Q: The target is ribosome-binding factor A from Clostridiaceae: MARYRSEKINEEMKKQISDVIRNRVRDPRLAPMISVTSVDVTKDLKYAKVYVSIFGSDTEKDESLKILKNSSGFIRREVASKINLRSTPELLFNLDTSIEYGMHIDRLIHSIKENEDNGDESDTEEN

The starting minibinder is: SKAERRFRRKLRRLLRKAKRKRIKHVLRLLLRFVDIFFGEAEAAKSGPEEKRRRVRKAMRKFMRLLDRWIRELRALIQ

Structure prediction before any mutation:
Amino acid sequence: MARYRSEKINEEMKKQISDVIRNRVRDPRLAPMISVTSVDVTKDLKYAKVYVSIFGSDTEKDESLKILKNSSGFIRREVASKINLRSTPELLFNLDTSIEYGMHIDRLIHSIKENEDNGDESDTEEN
Amino acid sequence: SKAERRFRRKLRRLLRKAKRKRIKHVLRLLLRFVDIFFGEAEAAKSGPEEKRRRVRKAMRKFMRLLDRWIRELRALIQ
């Protein structure tokens, strides 16, 4: 039982959670494109940290995350019916900050343009 | 999809030409976005009609952004 913390359980949880969010969470305020980018089940199997990426405005992302958190019990029960574990971890939803920070592409491009105007040569890799 | 392959090809070509770390970083992020959101759009095709419509609308917006970002990055690489 305690040995279900393998990479295999994380991937199976990711698959089943993704399916439930896509097909069974039917709140019309939920953004239409949500990806579960990773799942990290704790060693004691009590919690699953679920990281998501959401396409939308900051407001739409915040609203969708709230819906997922409020639906976590429903999602857990749907996943439990599909995964052969003695007990299914509780789901903790978070935005994937590594991707969400990068969704500010316009800001990143603007920053690169500003360094070009100042003649910043330190950004050149390989030379 | 055909669009997915076209965007991926364009981004990979720019990544090969780019010399600056920050430009390479942005190109790698965009390749990740292509994987993530085209994948979710494909997965949503088996769903209800209203959700399919909302996904198509969101994907059109995403593709317009990709086109703009690719143009801006190409100009920075030149």

A: All structures and binding effects discussed here are computed, not measured.

Q: What does W69D do in the binder's third helix?

A: Predicted affinity holds about level, so the starting design remains the incumbent. Trp69 lies against target Ile105 and Ile109 and hydrogen-bonds to Asp106. Aspartate gives up Ile105 and faces Asp106's like charge, but new contacts with target Tyr101 may compensate.

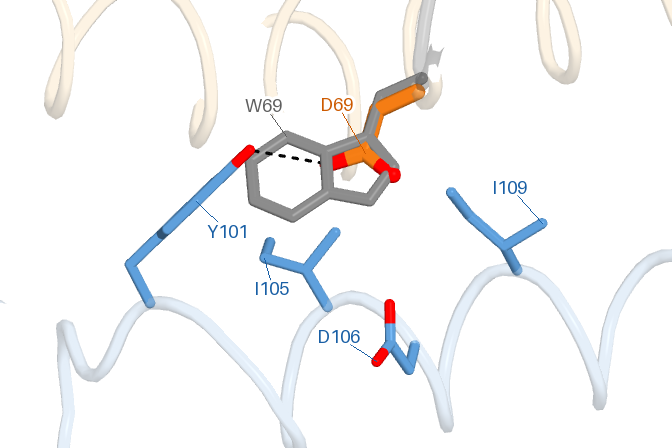
W69D, old side chain gray and new orange, with target Tyr101, Ile105, Asp106 and Ile109 in blue. The close-ups each come from a single predicted structure, whose polar contacts are dashed; the discussion ignores those that don't recur across predictions.

Q: And E40Y, in the second helix?

A: Predicted affinity decreases sharply. Binder Glu40 forms a salt bridge with target Arg22 and touches Ile34 and Ser35. Tyrosine cannot supply that charge, a plausible cause, though its placement is uncertain.

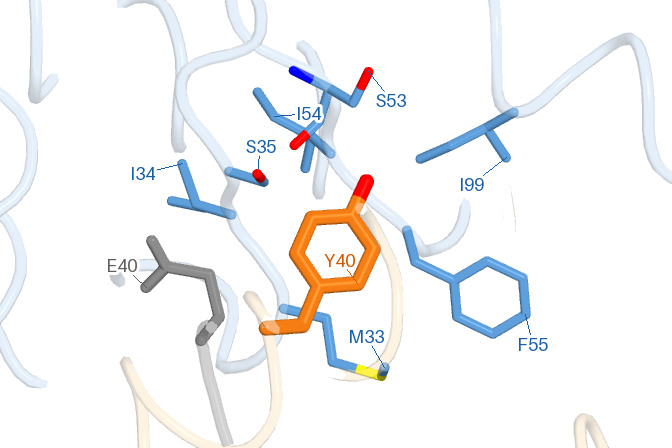
E40Y with target Met33, Ile34 and Ser35.

Q: What about L73I/L76I, late in the third helix?

A: There is little change in predicted affinity, and the incumbent stays. Like the leucines, Ile73 meets target Ile109, and Ile76 meets target Ile112 and Lys113. This patch seems to accept either hydrophobic shape.

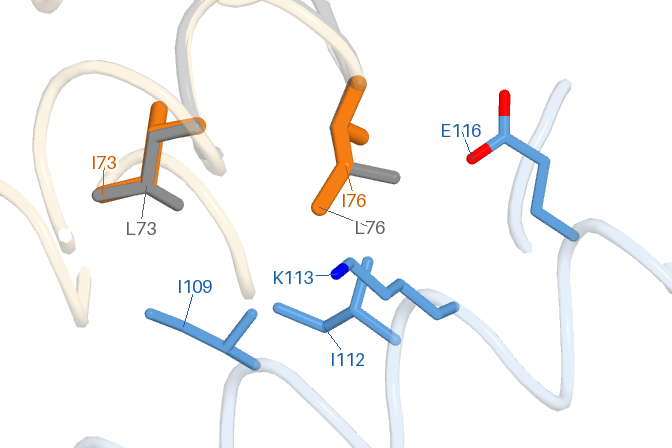
L73I/L76I with target Ile109, Ile112 and Lys113.

Q: How does R22Y/A58F fare?

A: Predicted affinity decreases. In the second helix, binder Tyr22 keeps target Ile112 but loses arginine's hydrogen bond to Ser111. In the third, Phe58 reaches target Met33 as well as Phe55, while binder Val55 loses Met33. Either substitution could be responsible.

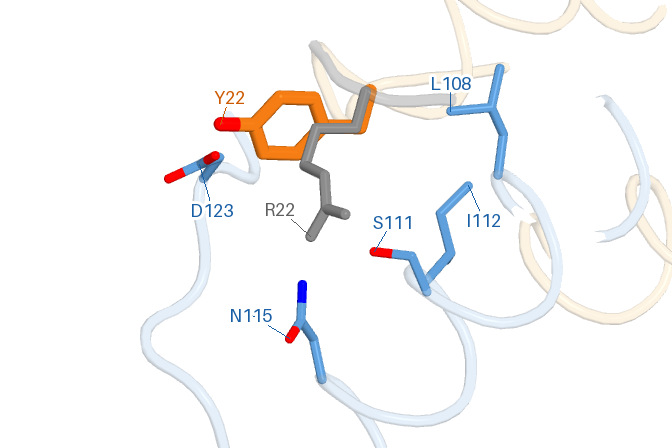
R22Y with target Ser111 and Ile112.

Q: And K19R/R22K?

A: Predicted affinity is about the same, and neither is kept. Binder loop residue 19 only grazes the target's tail either way. Lys22 retains target Ile112 without the Ser111 hydrogen bond, suggesting that bond is dispensable.

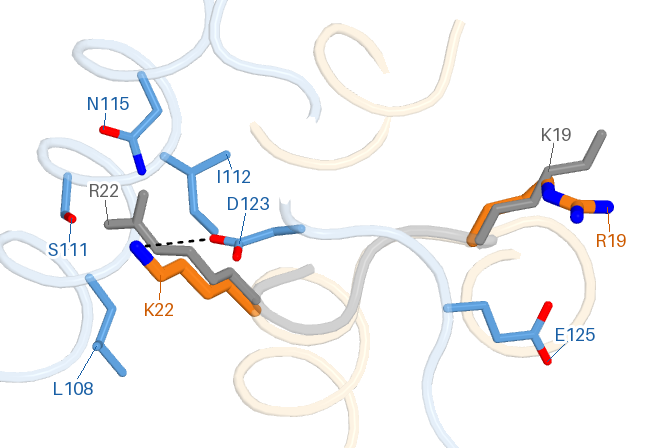
K19R/R22K with target Ser111, Ile112 and Glu125.

Q: What happens with F33L, in the second helix?

A: Predicted affinity increases, making this candidate the incumbent. Phe33 rests on target Ile99 and Ile105, whereas Leu33 meets target Tyr101. A smaller hydrophobic side chain may fit better beside that ring.

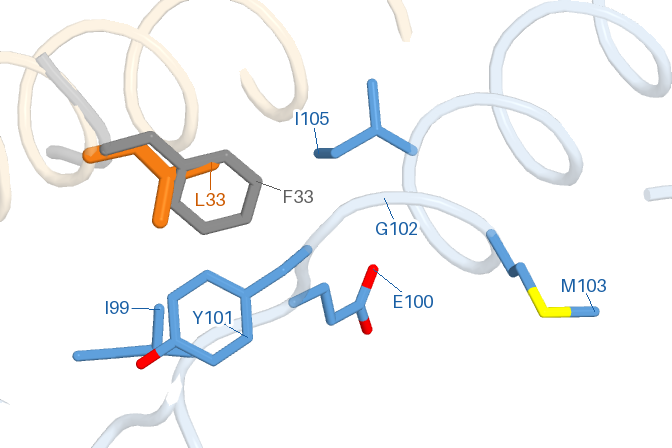
F33L with target Ile99, Tyr101 and Ile105.

Q: What does adding K19R/L65D do?

A: It increases predicted affinity, and both substitutions carry forward. Binder Arg19 makes a backbone-to-backbone hydrogen bond with target Glu125. In the third helix, Leu65's contact with target Phe55 gives way to Asp65 touching and hydrogen-bonding to target Tyr101. Aspartate suits a tyrosine hydroxyl, but neither substitution can take sole credit.

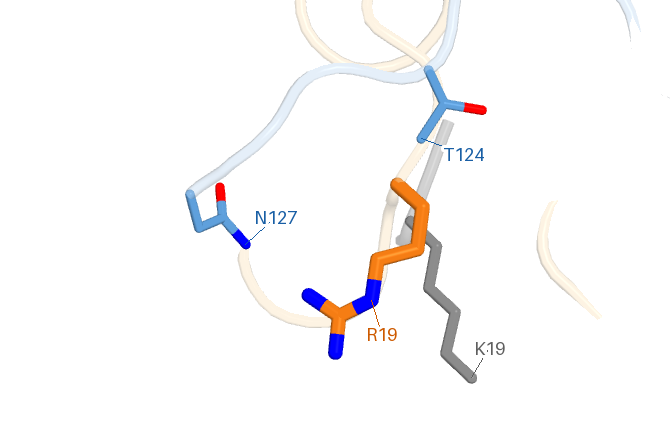
K19R with target Thr124 and Asn127.

Q: How about R22K/S46G?

A: A large decrease in predicted affinity follows. Binder Lys22 loses arginine's hydrogen bond to target Ser111 and salt bridge with Asp123. Position 46, in the second helix, has no lasting target contact before or after.

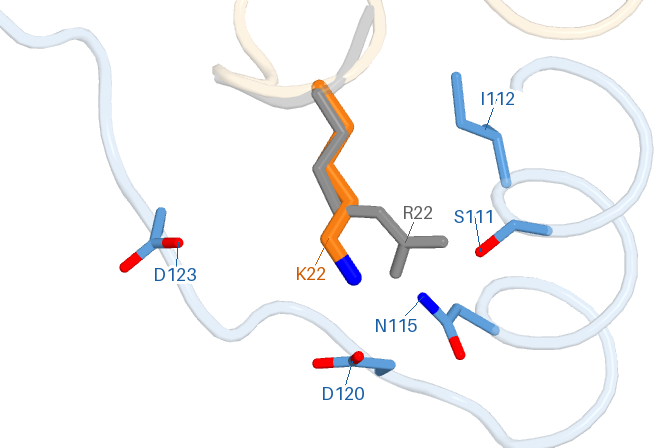
R22K with target Ser111, Ile112 and Asp123.

Q: And I36F, in that same helix?

A: Predicted affinity decreases steeply. Ile36 sits against target Ser35. A bulky ring may not fit there, but the phenylalanine cannot be placed reliably.

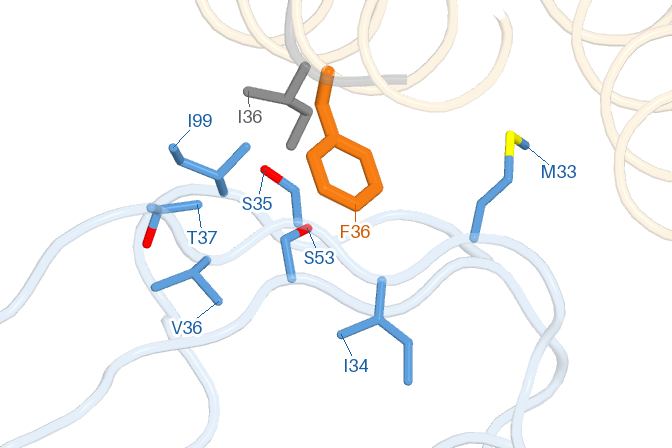
I36F laid onto the incumbent's pose, with target Ser35, Thr37 and Ile99.

Q: What does S46G do alone?

A: It decreases predicted affinity. Neither residue steadily touches the target, yet binder Phe37 loses target Ser53 and Ile54, and binder Glu40 loses target Ile34. Glycine may loosen the helix carrying them.

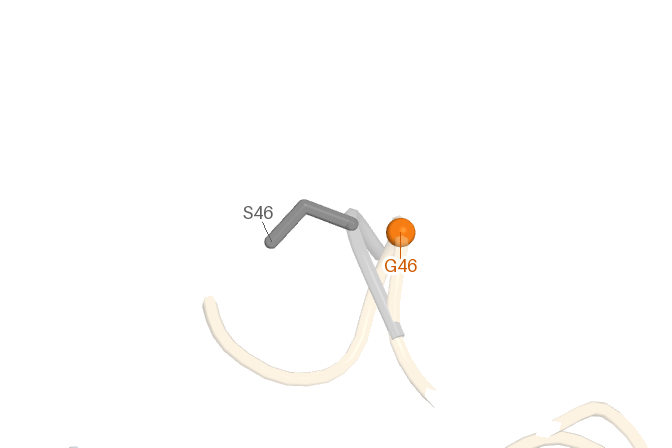
S46G, with no target residue close enough to draw.

Q: What about L33K/E72K?

A: This candidate's predicted affinity decreases greatly. Binder Lys33 trades target Ile99 and Tyr101 for Ile105 and a hydrogen bond to Glu100's backbone. In the third helix, position 72 switches its salt bridge from target Lys113 to Asp106. Putting a charge among hydrophobic residues at 33 may be costly, though the effects are not separated.

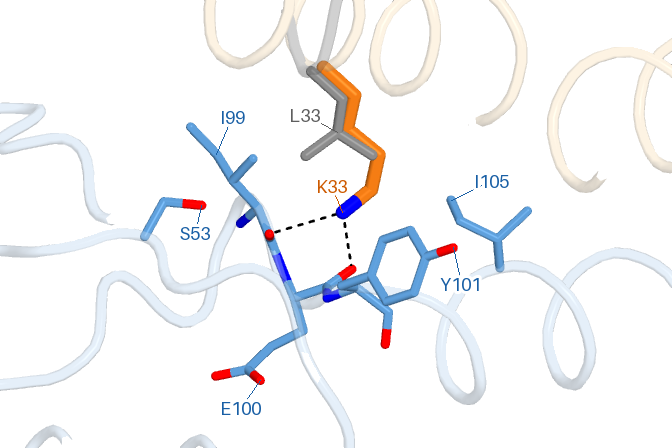
L33K with target Ile99, Glu100, Tyr101 and Ile105.

Q: And R22K by itself?

A: Predicted affinity barely moves, and the incumbent keeps arginine. Lysine holds target Ile112 while losing Ser111 and Asp123. The steep decrease with R22K/S46G therefore seems to depend on the glycine, perhaps worsened by the pairing.

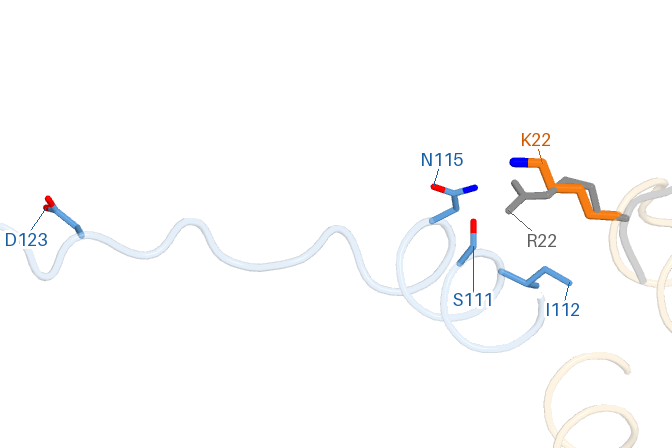
R22K with target Ser111, Ile112, Asn115 and Asp123.

Q: How does F62K fare in the third helix?

A: Predicted affinity decreases sharply. Phe62 nestles against target Phe55 and Tyr101, while lysine merely brushes Gly102. Losing that aromatic packing is the likely cost.

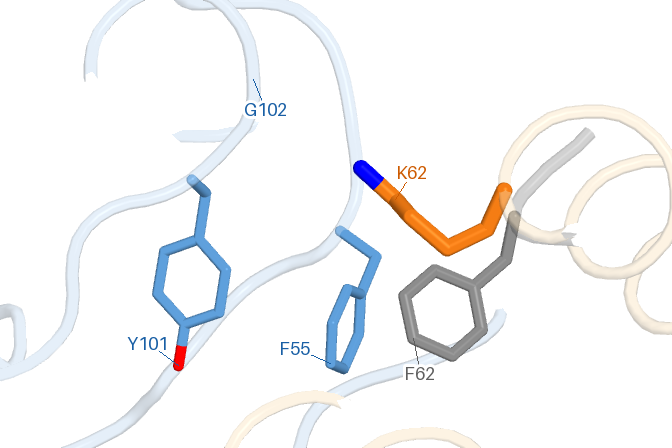
F62K with target Phe55, Tyr101 and Gly102.

Q: What about E72A?

A: Predicted affinity increases, and this becomes the incumbent. Glu72 pairs with target Lys113 but also sits near the negative Asp106. Alanine only skims target Ile109, while binder Trp69 gains packing against Asp106. Relief from repulsion may outweigh the lost salt bridge.

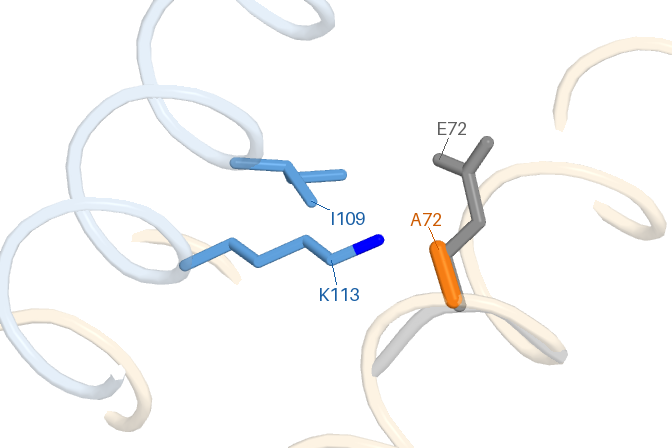
E72A with target Ile109 and Lys113.

Q: And R22I?

A: The decrease in predicted affinity is large. Binder Ile22 keeps target Ile112 and loses Ser111 and Asp123. The tolerated lysine does the same, so those losses alone do not explain it. Positive charge or a long, flexible side chain may be what matters.

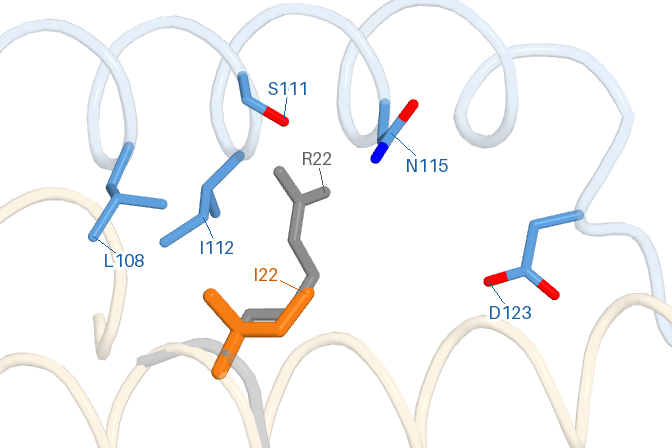
R22I with target Ser111, Ile112 and Asp123.

Q: What does R32L do in the second helix?

A: It greatly decreases predicted affinity. Both side chains touch target Ile99, so the direct contact offers no explanation. Binder Leu33 loses Ile99 and binder Phe37 loses target Ser53, hinting at a shifted helix.

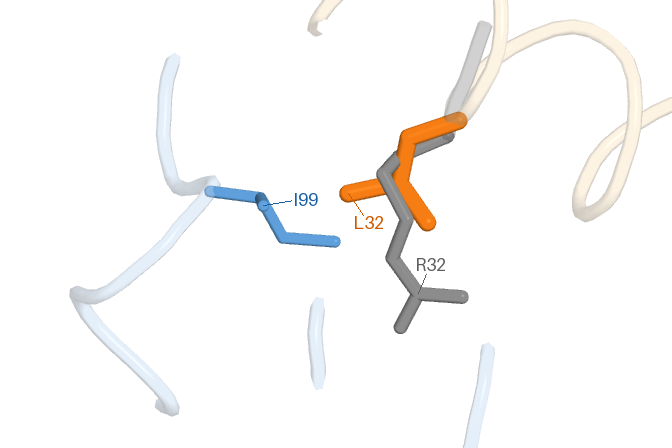
R32L with target Ile99.

Q: How about R19Q/F37E?

A: Predicted affinity decreases steeply. Binder Gln19 loses only a glancing contact with target Thr124. Phe37 spans target Met33, Ser53, Ile54 and Phe55, of which glutamate keeps just Phe55. A charge on this largely nonpolar patch is the likelier cause, though it is not isolated.

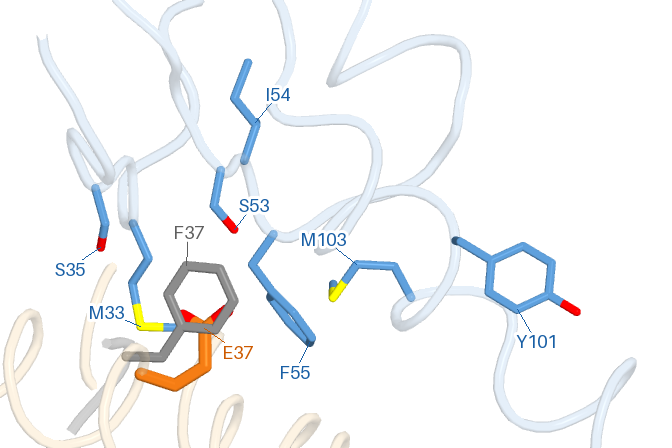
F37E with target Met33, Ser53, Ile54 and Phe55.

Q: And R20A, in the binder's loop?

A: Predicted affinity is essentially unchanged, so the incumbent stands. Alanine gives up salt bridges with target Glu116 and Asp123 and just grazes the tail. Such pairs may contribute little when water competes for them.

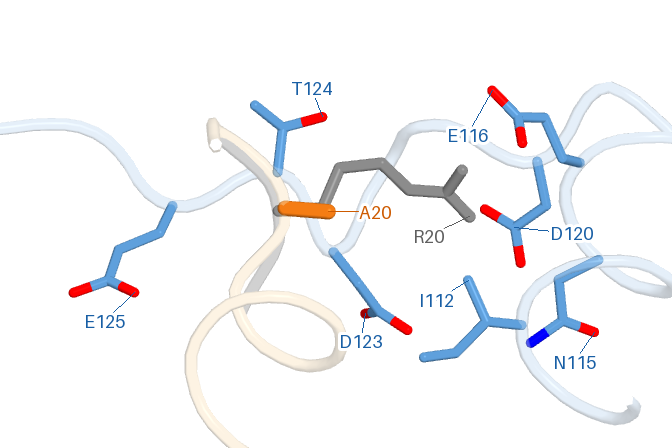
R20A with target Glu116, Asp123 and Thr124.

Q: What happens with A41E/K61R?

A: Predicted affinity decreases greatly. In the third helix, Arg61 keeps target Phe55 and adds a salt bridge with Glu60. In the second, Glu41 loses alanine's light touch on target Met33. An unpaired charge there may outweigh the new bridge, but either substitution could contribute.

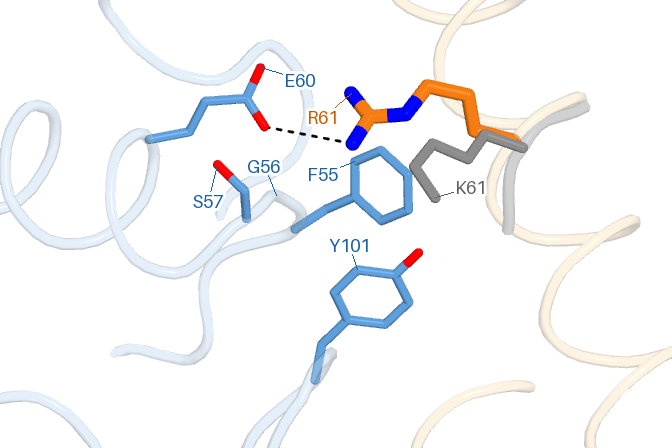
K61R with target Phe55 and Glu60.

Q: Which design comes out best overall?

A: The incumbent carrying K19R/F33L/L65D/E72A, with a large increase in predicted affinity over the start and a confidently modelled interface.

Its sequence is: SKAERRFRRKLRRLLRKARRKRIKHVLRLLLRLVDIFFGEAEAAKSGPEEKRRRVRKAMRKFMRDLDRWIRALRALIQ

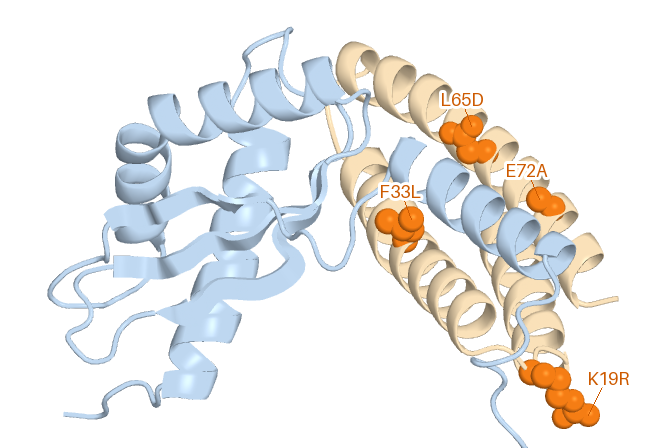
The final complex, target pale blue and binder pale orange, with side chains that differ from the start as orange spheres.

Q: What does this target want from a binder?

A: The predictions favor a hydrophobic face across the second and third helices. Aromatic Phe37 and Phe62 cover the target's Met33, Phe55 and Tyr101 region, and leucine at binder position 33 fits by target Ile99 and Tyr101. Leucine or isoleucine at 73 and 76 suits target Ile109 and Ile112.

Around that face, they favor binder Glu40 opposite target Arg22, arginine or lysine at binder position 22, arginine at 32, and a small neutral residue at 72. Binder Asp65, hydrogen-bonded to target Tyr101, is favored in company with binder Arg19, while positions 20 and 69 appear more forgiving.

They disfavor lysine at binder position 62, aromatic rings at 36 or 40, and glycine at 46. Charges at 33, 37 and 41 also look worth avoiding, though that evidence comes only from paired substitutions.